The target was a ketosteroid isomerase homolog from Pseudomonadota: MSDTDDVTAASERFYAALSRMAQGSADSMSEAWEHTAGVTALHPVGGREEGWDAVAGSFAAVAGMCSEGRIEMLGREVRTEGDLAYETGTESGRLTMAGRELRVDHRVTNIYHRSAEGWRMVHHHTDISPALLQIVEEARRPAGG

The starting design was a 73-residue minibinder: QKAFEKVEDAFEAFMRNPAFRRAFRKMKRAFERQMRRAEESGASEKSLRQIEKAFARALYFLIILAREEEQKQ

In silico complex, binder last:
């Protein structure tokens, strides 16, 4: 098996976990991610989570809002260099959050690291969702302004 | 004053919608579970604060989403 095949399998584990998050449980993220202080996630709503506890918490918090959905990687391109790999593409799908259906369609860059336990995610970085950003920005403006 | 009024309006919309109330309860249970797991694994206070911040961010977004839903009606 090539390193690219192994990284693709790690990516598939992450996207299965992400779809389970969209269905209400983030427990599968534990098997997709490296559990170290250096892992990071930058989500479509903005912000930067650093360290496994923060990353796990952020996925669990989102799962708390979700009841059904599926998210997949489209246009996957993978490159490996030693024990690091990066992956680019588009996260595409939909999820239901607090009874409201939302579309997922944003570019993504993922980074994986190989250890004795195999390849695991260490970085997940998406576009900011323009629709979600606009909702947040409208809510931050003073009332009547 | 205006920031307080905006937050109050969003909270009221949040409380009127059963789907948002259910999401809040699920999020609270998920928060409690993640805090227990981290404490049992010996997480530092910094790690615990990071979990708190992640959940606070999600709650803020949930409240904002409720406000947007109210405004579209």
């Amino acid at each position: 098996m090539s390193d690219t095949d192994d990284v693709t399998a790690a990516s598939e584990r992450f996207y299965a976990a992400l779809s389970r998050m969209a269905q209400g449980s983030a427990d599968s993220m534990s098997e997709a991610w490296e559990h170290t202080a250096g892992v990071t996630a930058l989500h479509p709503v903005g912000g930067r989570e650093e360290g496994w506890d923060a990353v796990a918490g952020s996925f669990a918090a989102v799962a708390g809002m979700c009841s059904e959905g599926r998210i997949e990687m489209l246009g996957r391109e993978v490159r490996t260099e030693g024990d690091l790999a990066y992956e680019t593409g588009t996260e595409s799908g939909r999820l239901t959050m607090a009874g409201r259906e939302l579309r997922v369609d944003h570019r993504v860059t993922n980074i994986y690291h190989r250890s004795a336990e195999g390849w695991r995610m260490v970085h997940h970085h998406t576009d900011i969702s323009p629709a979600l950003l606009q909702i947040v920005e409208e809510a931050r403006r003073p009332a009547g302004g | 004053q205006k920031a307080f009024e905006k937050v109050e309006d969003a909270f009221e919309a949040f409380m009127r919608n059963p789907a948002f109330r259910r999401a809040f309860r699920k999020m609270k249970r998920a928060f409690e579970r993640q805090m227990r797991r981290a404490e049992e694994s010996g997480a530092s206070e910094k790690s615990l604060r990071q979990i708190e911040k992640a959940f606070a961010r999600a709650l803020y977004f949930l409240i904002i989403l409720a406000r947007e839903e109210e405004q579209k009606q």

The site centred on the target helix running from Asp53 to Met65. Around it lay a loop carrying Val45 and Glu49, a turn from Met97 to Arg100, and a late helix bearing Leu132, Ile135, Val136 and Ala139. The binder met this largely nonpolar surface mainly with its second and third helices. All structures and outcomes here were computed, not measured, and each effect reflects how a structure prediction rated the interface. Every round changed the best binder so far, called the parent.

In the first round, Lys2Arg with Lys6Ile likely made the binder neither tighter nor looser than the parent. Lys2 had only grazed target Pro142 and Ala143, while Lys6, in the first helix, had rested against target Arg140 and Arg141 and hydrogen-bonded to their backbone. Neither replacement held a steady contact, so this attachment to the target's tail seemed to contribute little. The parent stayed.

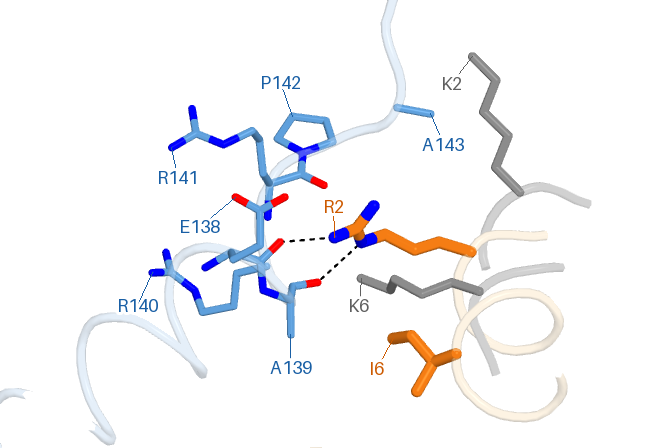
Lys6Ile and Lys2Arg near target Glu138 to Ala143, with old side chains in gray, new ones in orange and target residues in blue. The close-ups each come from a single predicted structure, whose polar contacts are dashed; the text counts only contacts that most of the models share.

The Tyr60Phe and Lys72Arg variant was predicted to bind about as well as the parent, and was not kept. Tyr60, in the third helix, had brushed target Arg140, and the phenylalanine made no lasting contact. Arg72 put a positive charge close to target Arg100, which the lysine had hardly reached, and binder Arg67 stopped packing on target Ala139. These peripheral shifts had little net effect.

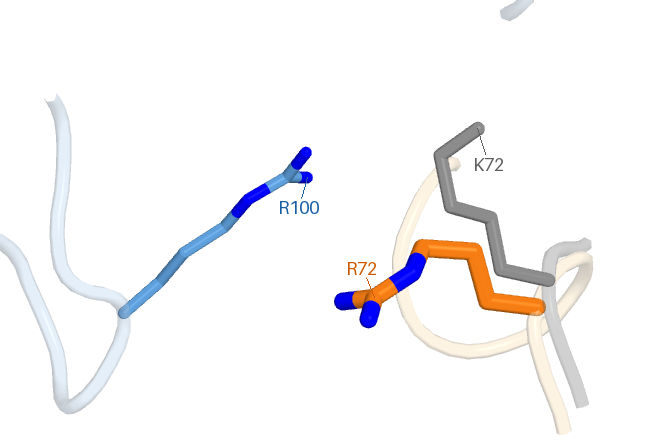
Lys72Arg beside target Arg100.

Following Arg57Tyr and Leu65Glu, predicted binding was greatly reduced, and the pair was dropped. Both sat in the third helix, where Arg57 had formed a salt bridge with target Glu49 and Leu65 had lain against target Met97 and Arg100. The variant could not be placed reliably on the target. Removing a charge pair and pushing a carboxylate against methionine were both plausible costs, but they could not be separated.

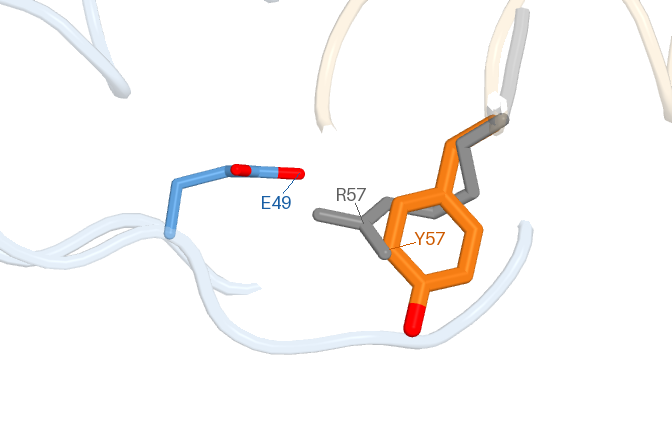
Arg57Tyr, overlaid on the parent's pose, with target Glu49.

In the Ile64Val variant, modelled recognition of the target was essentially intact. Valine touched the same residues of the target's late helix as isoleucine had: Ile135, Val136 and Ala139. That patch apparently accepted a branched hydrophobic side chain one carbon smaller, but with nothing gained, the parent stood.

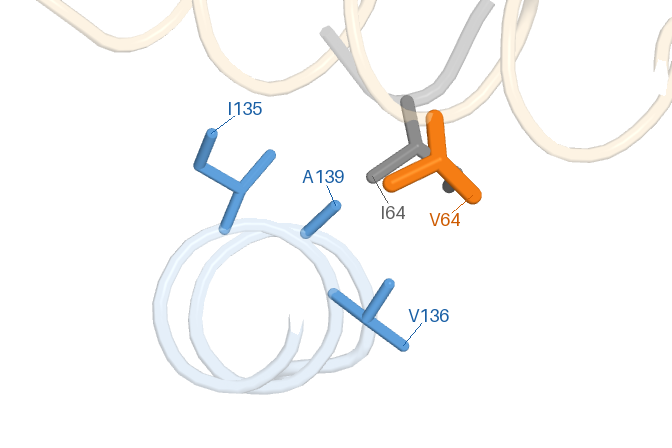
Ile64Val against target Ile135, Val136 and Ala139.

For Ala58Leu, the predicted call was worse binding. Ala58, midway along the third helix, had faced target Ala61. Leucine reached target Val62 and Met65 as well, while binder Arg37 lost its salt bridge to target Asp27. More contact did not help, perhaps because the extra bulk wedged closely fitting helices apart. Alanine was retained.

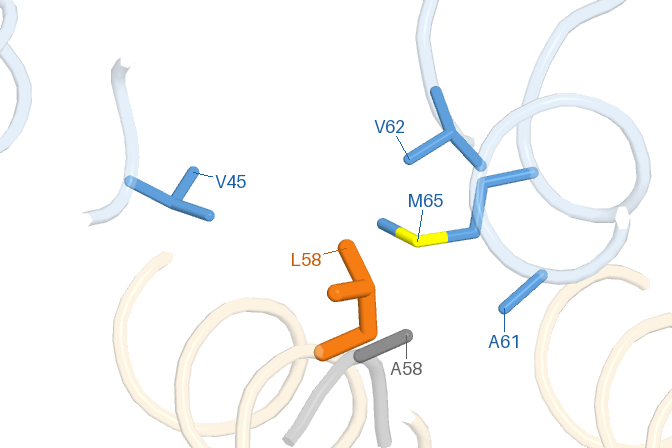
Ala58Leu among target Val45, Ala61, Val62 and Met65.

With Phe55Met and Glu68Lys, the binder was expected to bind far less avidly, and neither change went forward. Phe55 had lightly touched target Ala61, and Glu68 had leaned on target Ile135. No dependable model of the complex emerged. Losing the aromatic ring may have loosened the helix packing, or reversing the charge in the neighbourhood of target Arg100 may have been unfavourable.

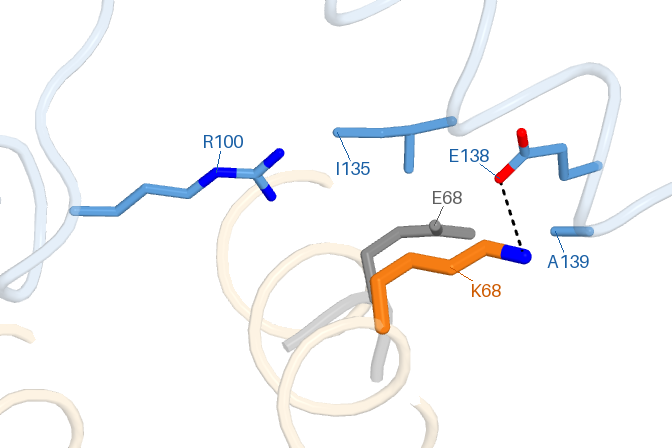
Glu68Lys with target Arg100, Ile135, Glu138 and Ala139.

Ala23Gln together with Leu62Arg likely made a much looser binder, and the parent remained. Ala23, in the second helix, had sat against target Ala98, and Leu62, in the third, against target Met65. The variant's binding position was uncertain. Both changes put longer, polar side chains into nonpolar contacts, where they would probably have struggled for room and hydrogen-bond partners.

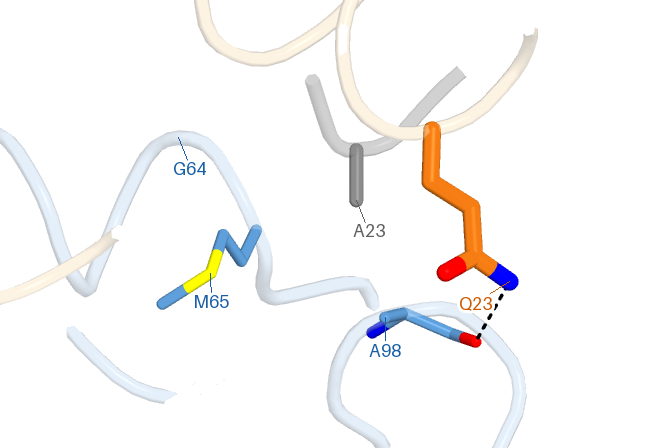
Ala23Gln near target Gly64, Met65 and Ala98.

Next to the parent, the Gln50Val and Arg57Met variant was computed to bind far worse, and it was discarded. Gln50, early in the third helix, had packed against target Ala54, and Arg57 had paired with target Glu49. The prediction failed to settle on an arrangement. This again implicated the positive charge at position 57, although valine, a poor helix former, could also have done damage.

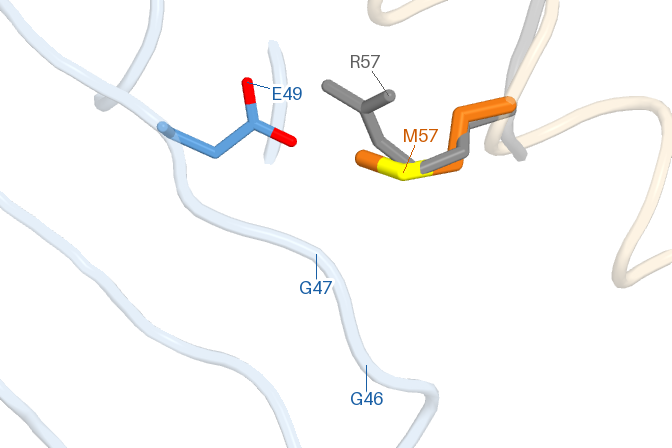
Arg57Met, overlaid on the parent's pose, with target Gly46, Gly47 and Glu49.

Following Ala30Glu and Arg57Lys, predicted binding was practically unaltered, so the parent stood. Lysine preserved the salt bridge to target Glu49, suggesting that either basic residue could serve. Glu30, in the second helix, pressed on target Ala60 more firmly than alanine had, but brought its negative charge near target Asp27. Binder Lys26 also gained contact with target Gly24, and binder Ala54 with target Gly57. Gains and costs may have cancelled.

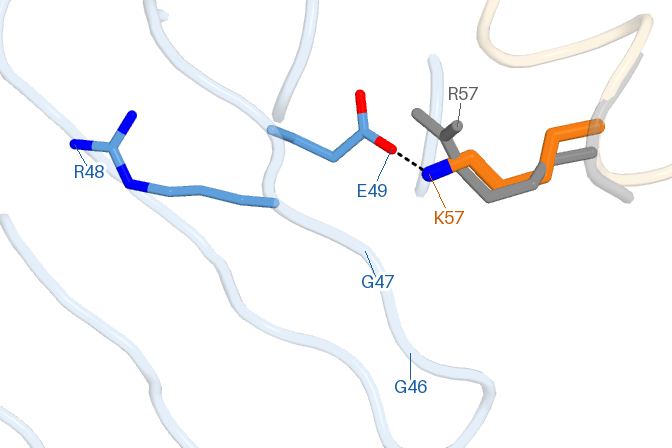
Arg57Lys beside the target loop from Gly46 to Glu49.

In the Ile51Leu variant, predicted recognition of the target was better, and it became the parent. The side chain, early in the third helix, shifted its contact from target Asp53 to target Gly57. Meanwhile binder Gln50 left target Ala54, and binder Ile64 and Arg67 lost their packing and hydrogen bond, respectively, to target Ala139. The contacts alone did not explain the gain; leucine's greater liking for helices may have contributed.

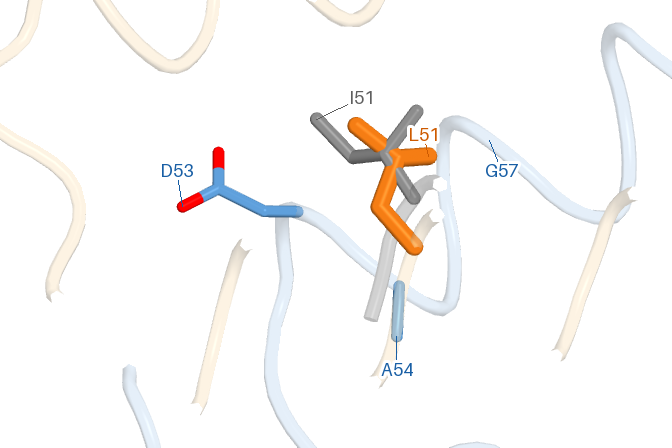
Ile51Leu with target Asp53, Ala54 and Gly57.

For Leu62Ile, the computed call was far worse binding, and leucine stayed. Isoleucine still met target Met65, and binder Ile64 even picked up contact with target Val136, so the contacts gave no clear reason for the drop. Because this change came alone, it showed that hydrophobicity was not enough at position 62. Branching next to the backbone may have disturbed the helix or its fit.

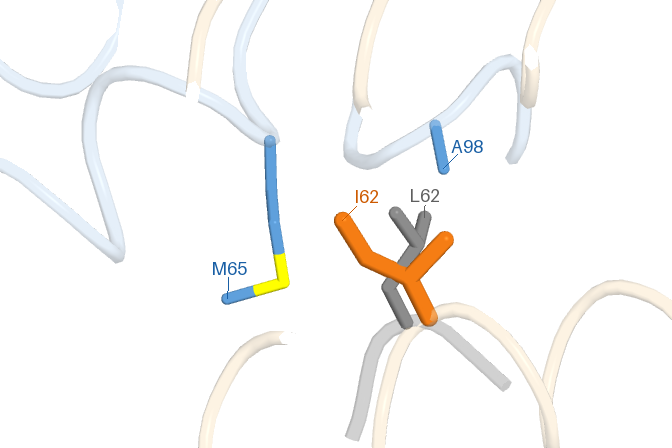
Leu62Ile near target Met65 and Ala98.

With Gln71Lys and Lys72Arg, the binder was predicted to bind more avidly, and both changes were carried forward. Near the end of the third helix, Gln71 had made no regular contact, whereas Lys71 hydrogen-bonded to the backbone of target Ala139. Position 72 remained a positive charge near target Arg100, and binder Leu51 eased off target Gly57. The new hydrogen bond was a plausible source of the gain, though Gln71Lys was never tried alone.

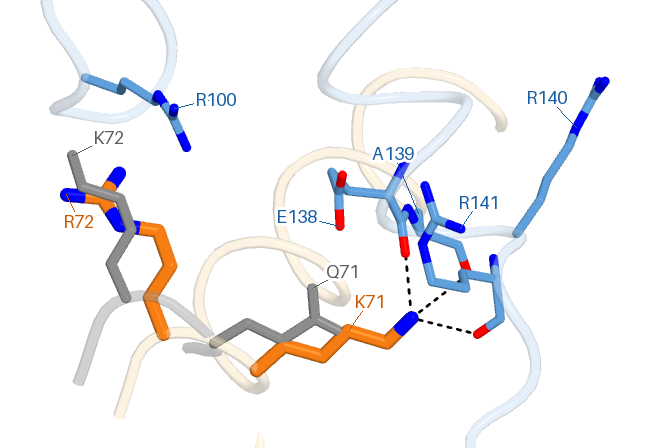
Gln71Lys and Lys72Arg with target Arg100 and Glu138 to Arg141.

Phe20Leu with Ala58Pro likely left the binder about as tight as the parent, which stayed. Leu20 only skimmed target Ala98, where phenylalanine had packed. Proline kept the contact with target Ala61, so compactness may have mattered more at position 58 than ideal helix geometry.

The surroundings shifted, however. Binder Arg57 traded its salt bridge to target Glu49 for packing on target Val45 and Gly46, binder Phe61 exchanged target Val45 for Ile135, and binder Glu68 lost a salt bridge it had by then formed with target Arg100. Neither bridge seemed indispensable in this setting.

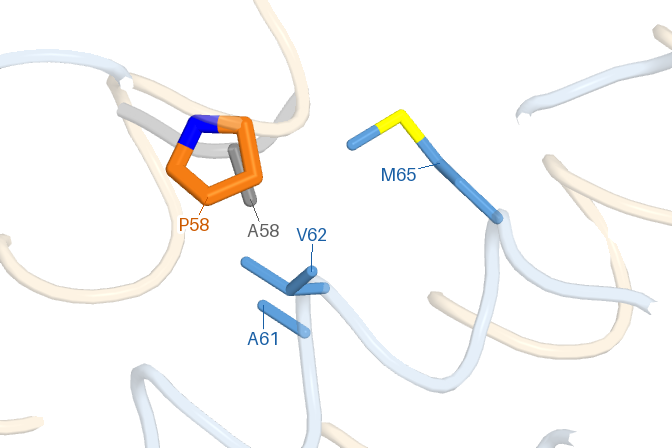
Ala58Pro with target Ala61, Val62 and Met65.

The Arg33Glu and Leu51Phe variant was modelled as binding far worse than the parent, and was set aside. Arg33, in the second helix, had formed a salt bridge with target Asp27, while Leu51 had sat just within reach of target Asp53, Ala54 and Gly57. The variant found no trustworthy placement. Repulsion between carboxylates, crowding by the new ring, or both could have been responsible.

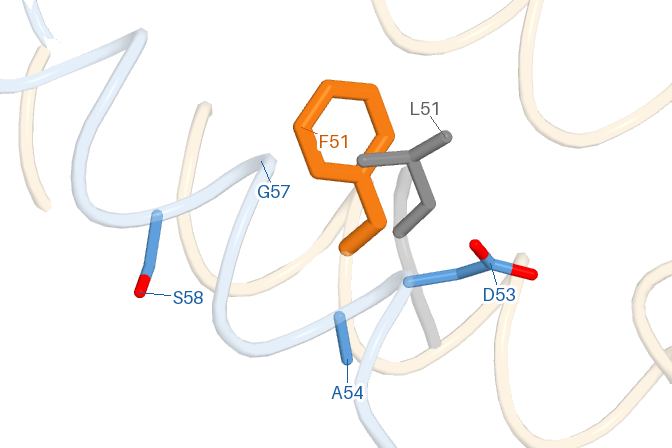
Leu51Phe with target Asp53, Ala54, Gly57 and Ser58.

Following Lys26Arg and Gln34His, both in the second helix, predicted binding was enhanced, and this variant became the parent. Lys26 had packed on target Gly64 and hydrogen-bonded to the backbone of target Cys66. Arginine kept those contacts and added backbone bonds to target Gly24, Ala63 and Gly64, as suits a guanidinium group facing the exposed carbonyls at a helix end.

His34 extended the glutamine's contact with target Ala60 to Ala56 and Gly57, small residues that could accommodate a flat ring. Binder Arg67 regained its bond to target Ala139, while binder Arg37 lost its bridge to target Asp27. Either change, or both, could have supplied the benefit.

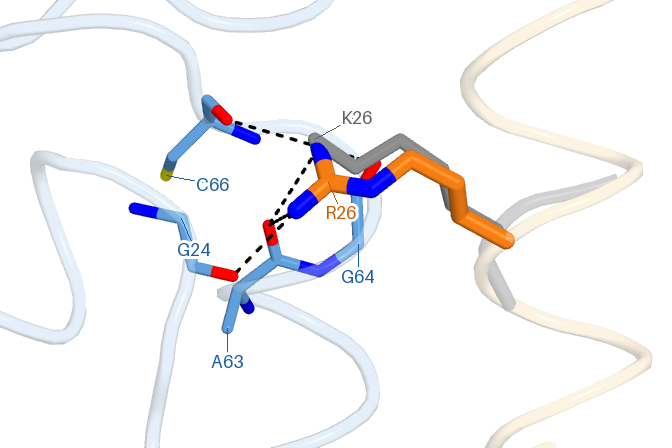
Lys26Arg with target Gly24, Ala63, Gly64 and Cys66.

In the Phe55Leu and Leu62Arg variant, predicted recognition was far poorer, and the parent was retained. Phe55 had by now settled onto target Gly57 and Ala61, and Leu62 still lay against target Met65. No convincing complex was obtained. Placing a charge against methionine was an obvious suspect, consistent with the earlier trouble at position 62, but the lost ring may also have mattered.

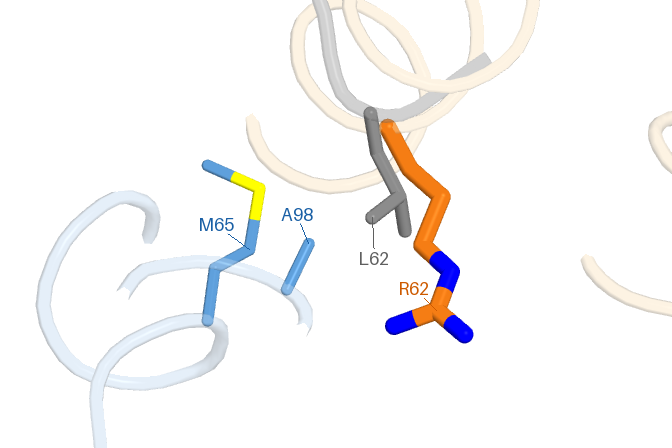
Leu62Arg near target Met65 and Ala98.

For Phe11Tyr, the predicted call was no real difference, and it was not adopted. Neither ring at this position in the first helix engaged the target consistently, so the added hydroxyl presumably had nothing there to bond with.

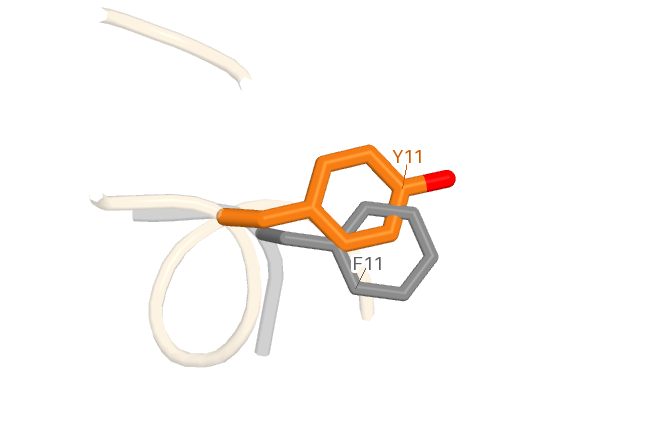
Phe11Tyr, with no target residue close enough to be drawn.

With Ala19Val, the binder was expected to bind much as before, and alanine was kept. Valine, in the second helix, rested on target Ala98 just as alanine had, while binder Arg67 lost its backbone bond to target Ala139. This edge of the site seemed to tolerate extra bulk without rewarding it.

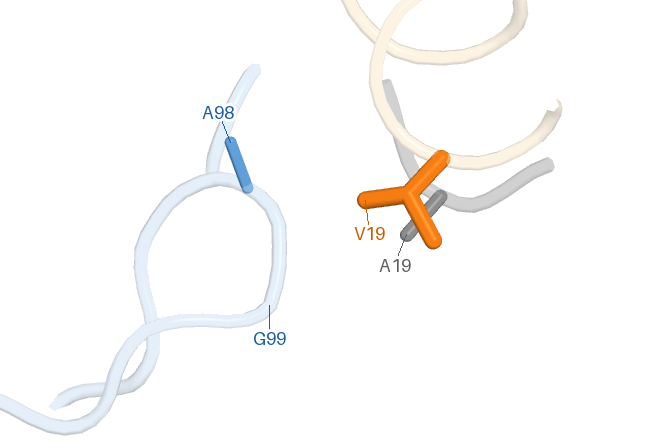
Ala19Val beside target Ala98 and Gly99.

The best design carried Lys26Arg, Gln34His, Ile51Leu, Gln71Lys and Lys72Arg. It was predicted to bind far better than the start, with a confidently modelled interface, although the Lys71 hydrogen bond did not persist in that model. Its sequence was: QKAFEKVEDAFEAFMRNPAFRRAFRRMKRAFERHMRRAEESGASEKSLRQLEKAFARALYFLIILAREEEKRQ

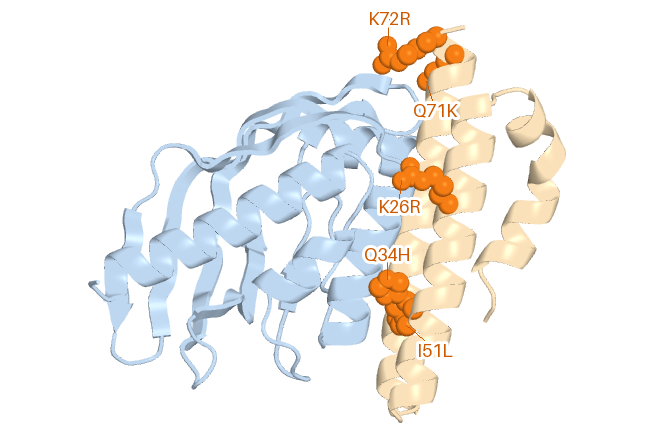
The whole final complex, with the target in pale blue, the binder in pale orange and the side chains that differ from the start as orange spheres.

Taken together, the predictions favoured a closely fitted nonpolar centre around target Met65, supplied by binder Ala23, Met27, Phe61 and Leu62. Phe61, never varied, also reached target Val45, Met97 and Leu132, and position 62 did best as leucine. The small residues of the target's central helix were matched by a compact side chain at binder position 58, leucine at 51, and rings at 34 and 55, though the rings were never tested in isolation. Isoleucine or valine at 64 suited the target's late helix.

At the rim, the models favoured arginine at binder position 26 for the backbone around target Gly64, alongside His34, and arginine or lysine at 57 facing target Glu49. Lys71 and Arg72 helped as a pair, while the changes tried in the first helix made little difference. The predictions argued against bulk at 58 and isoleucine at 62. Less certainly, because these came in pairs, they argued against polar or charged replacements at 23, 62 and 65, an uncharged residue at 57, a ring at 51, and charge reversals at 33 and 68.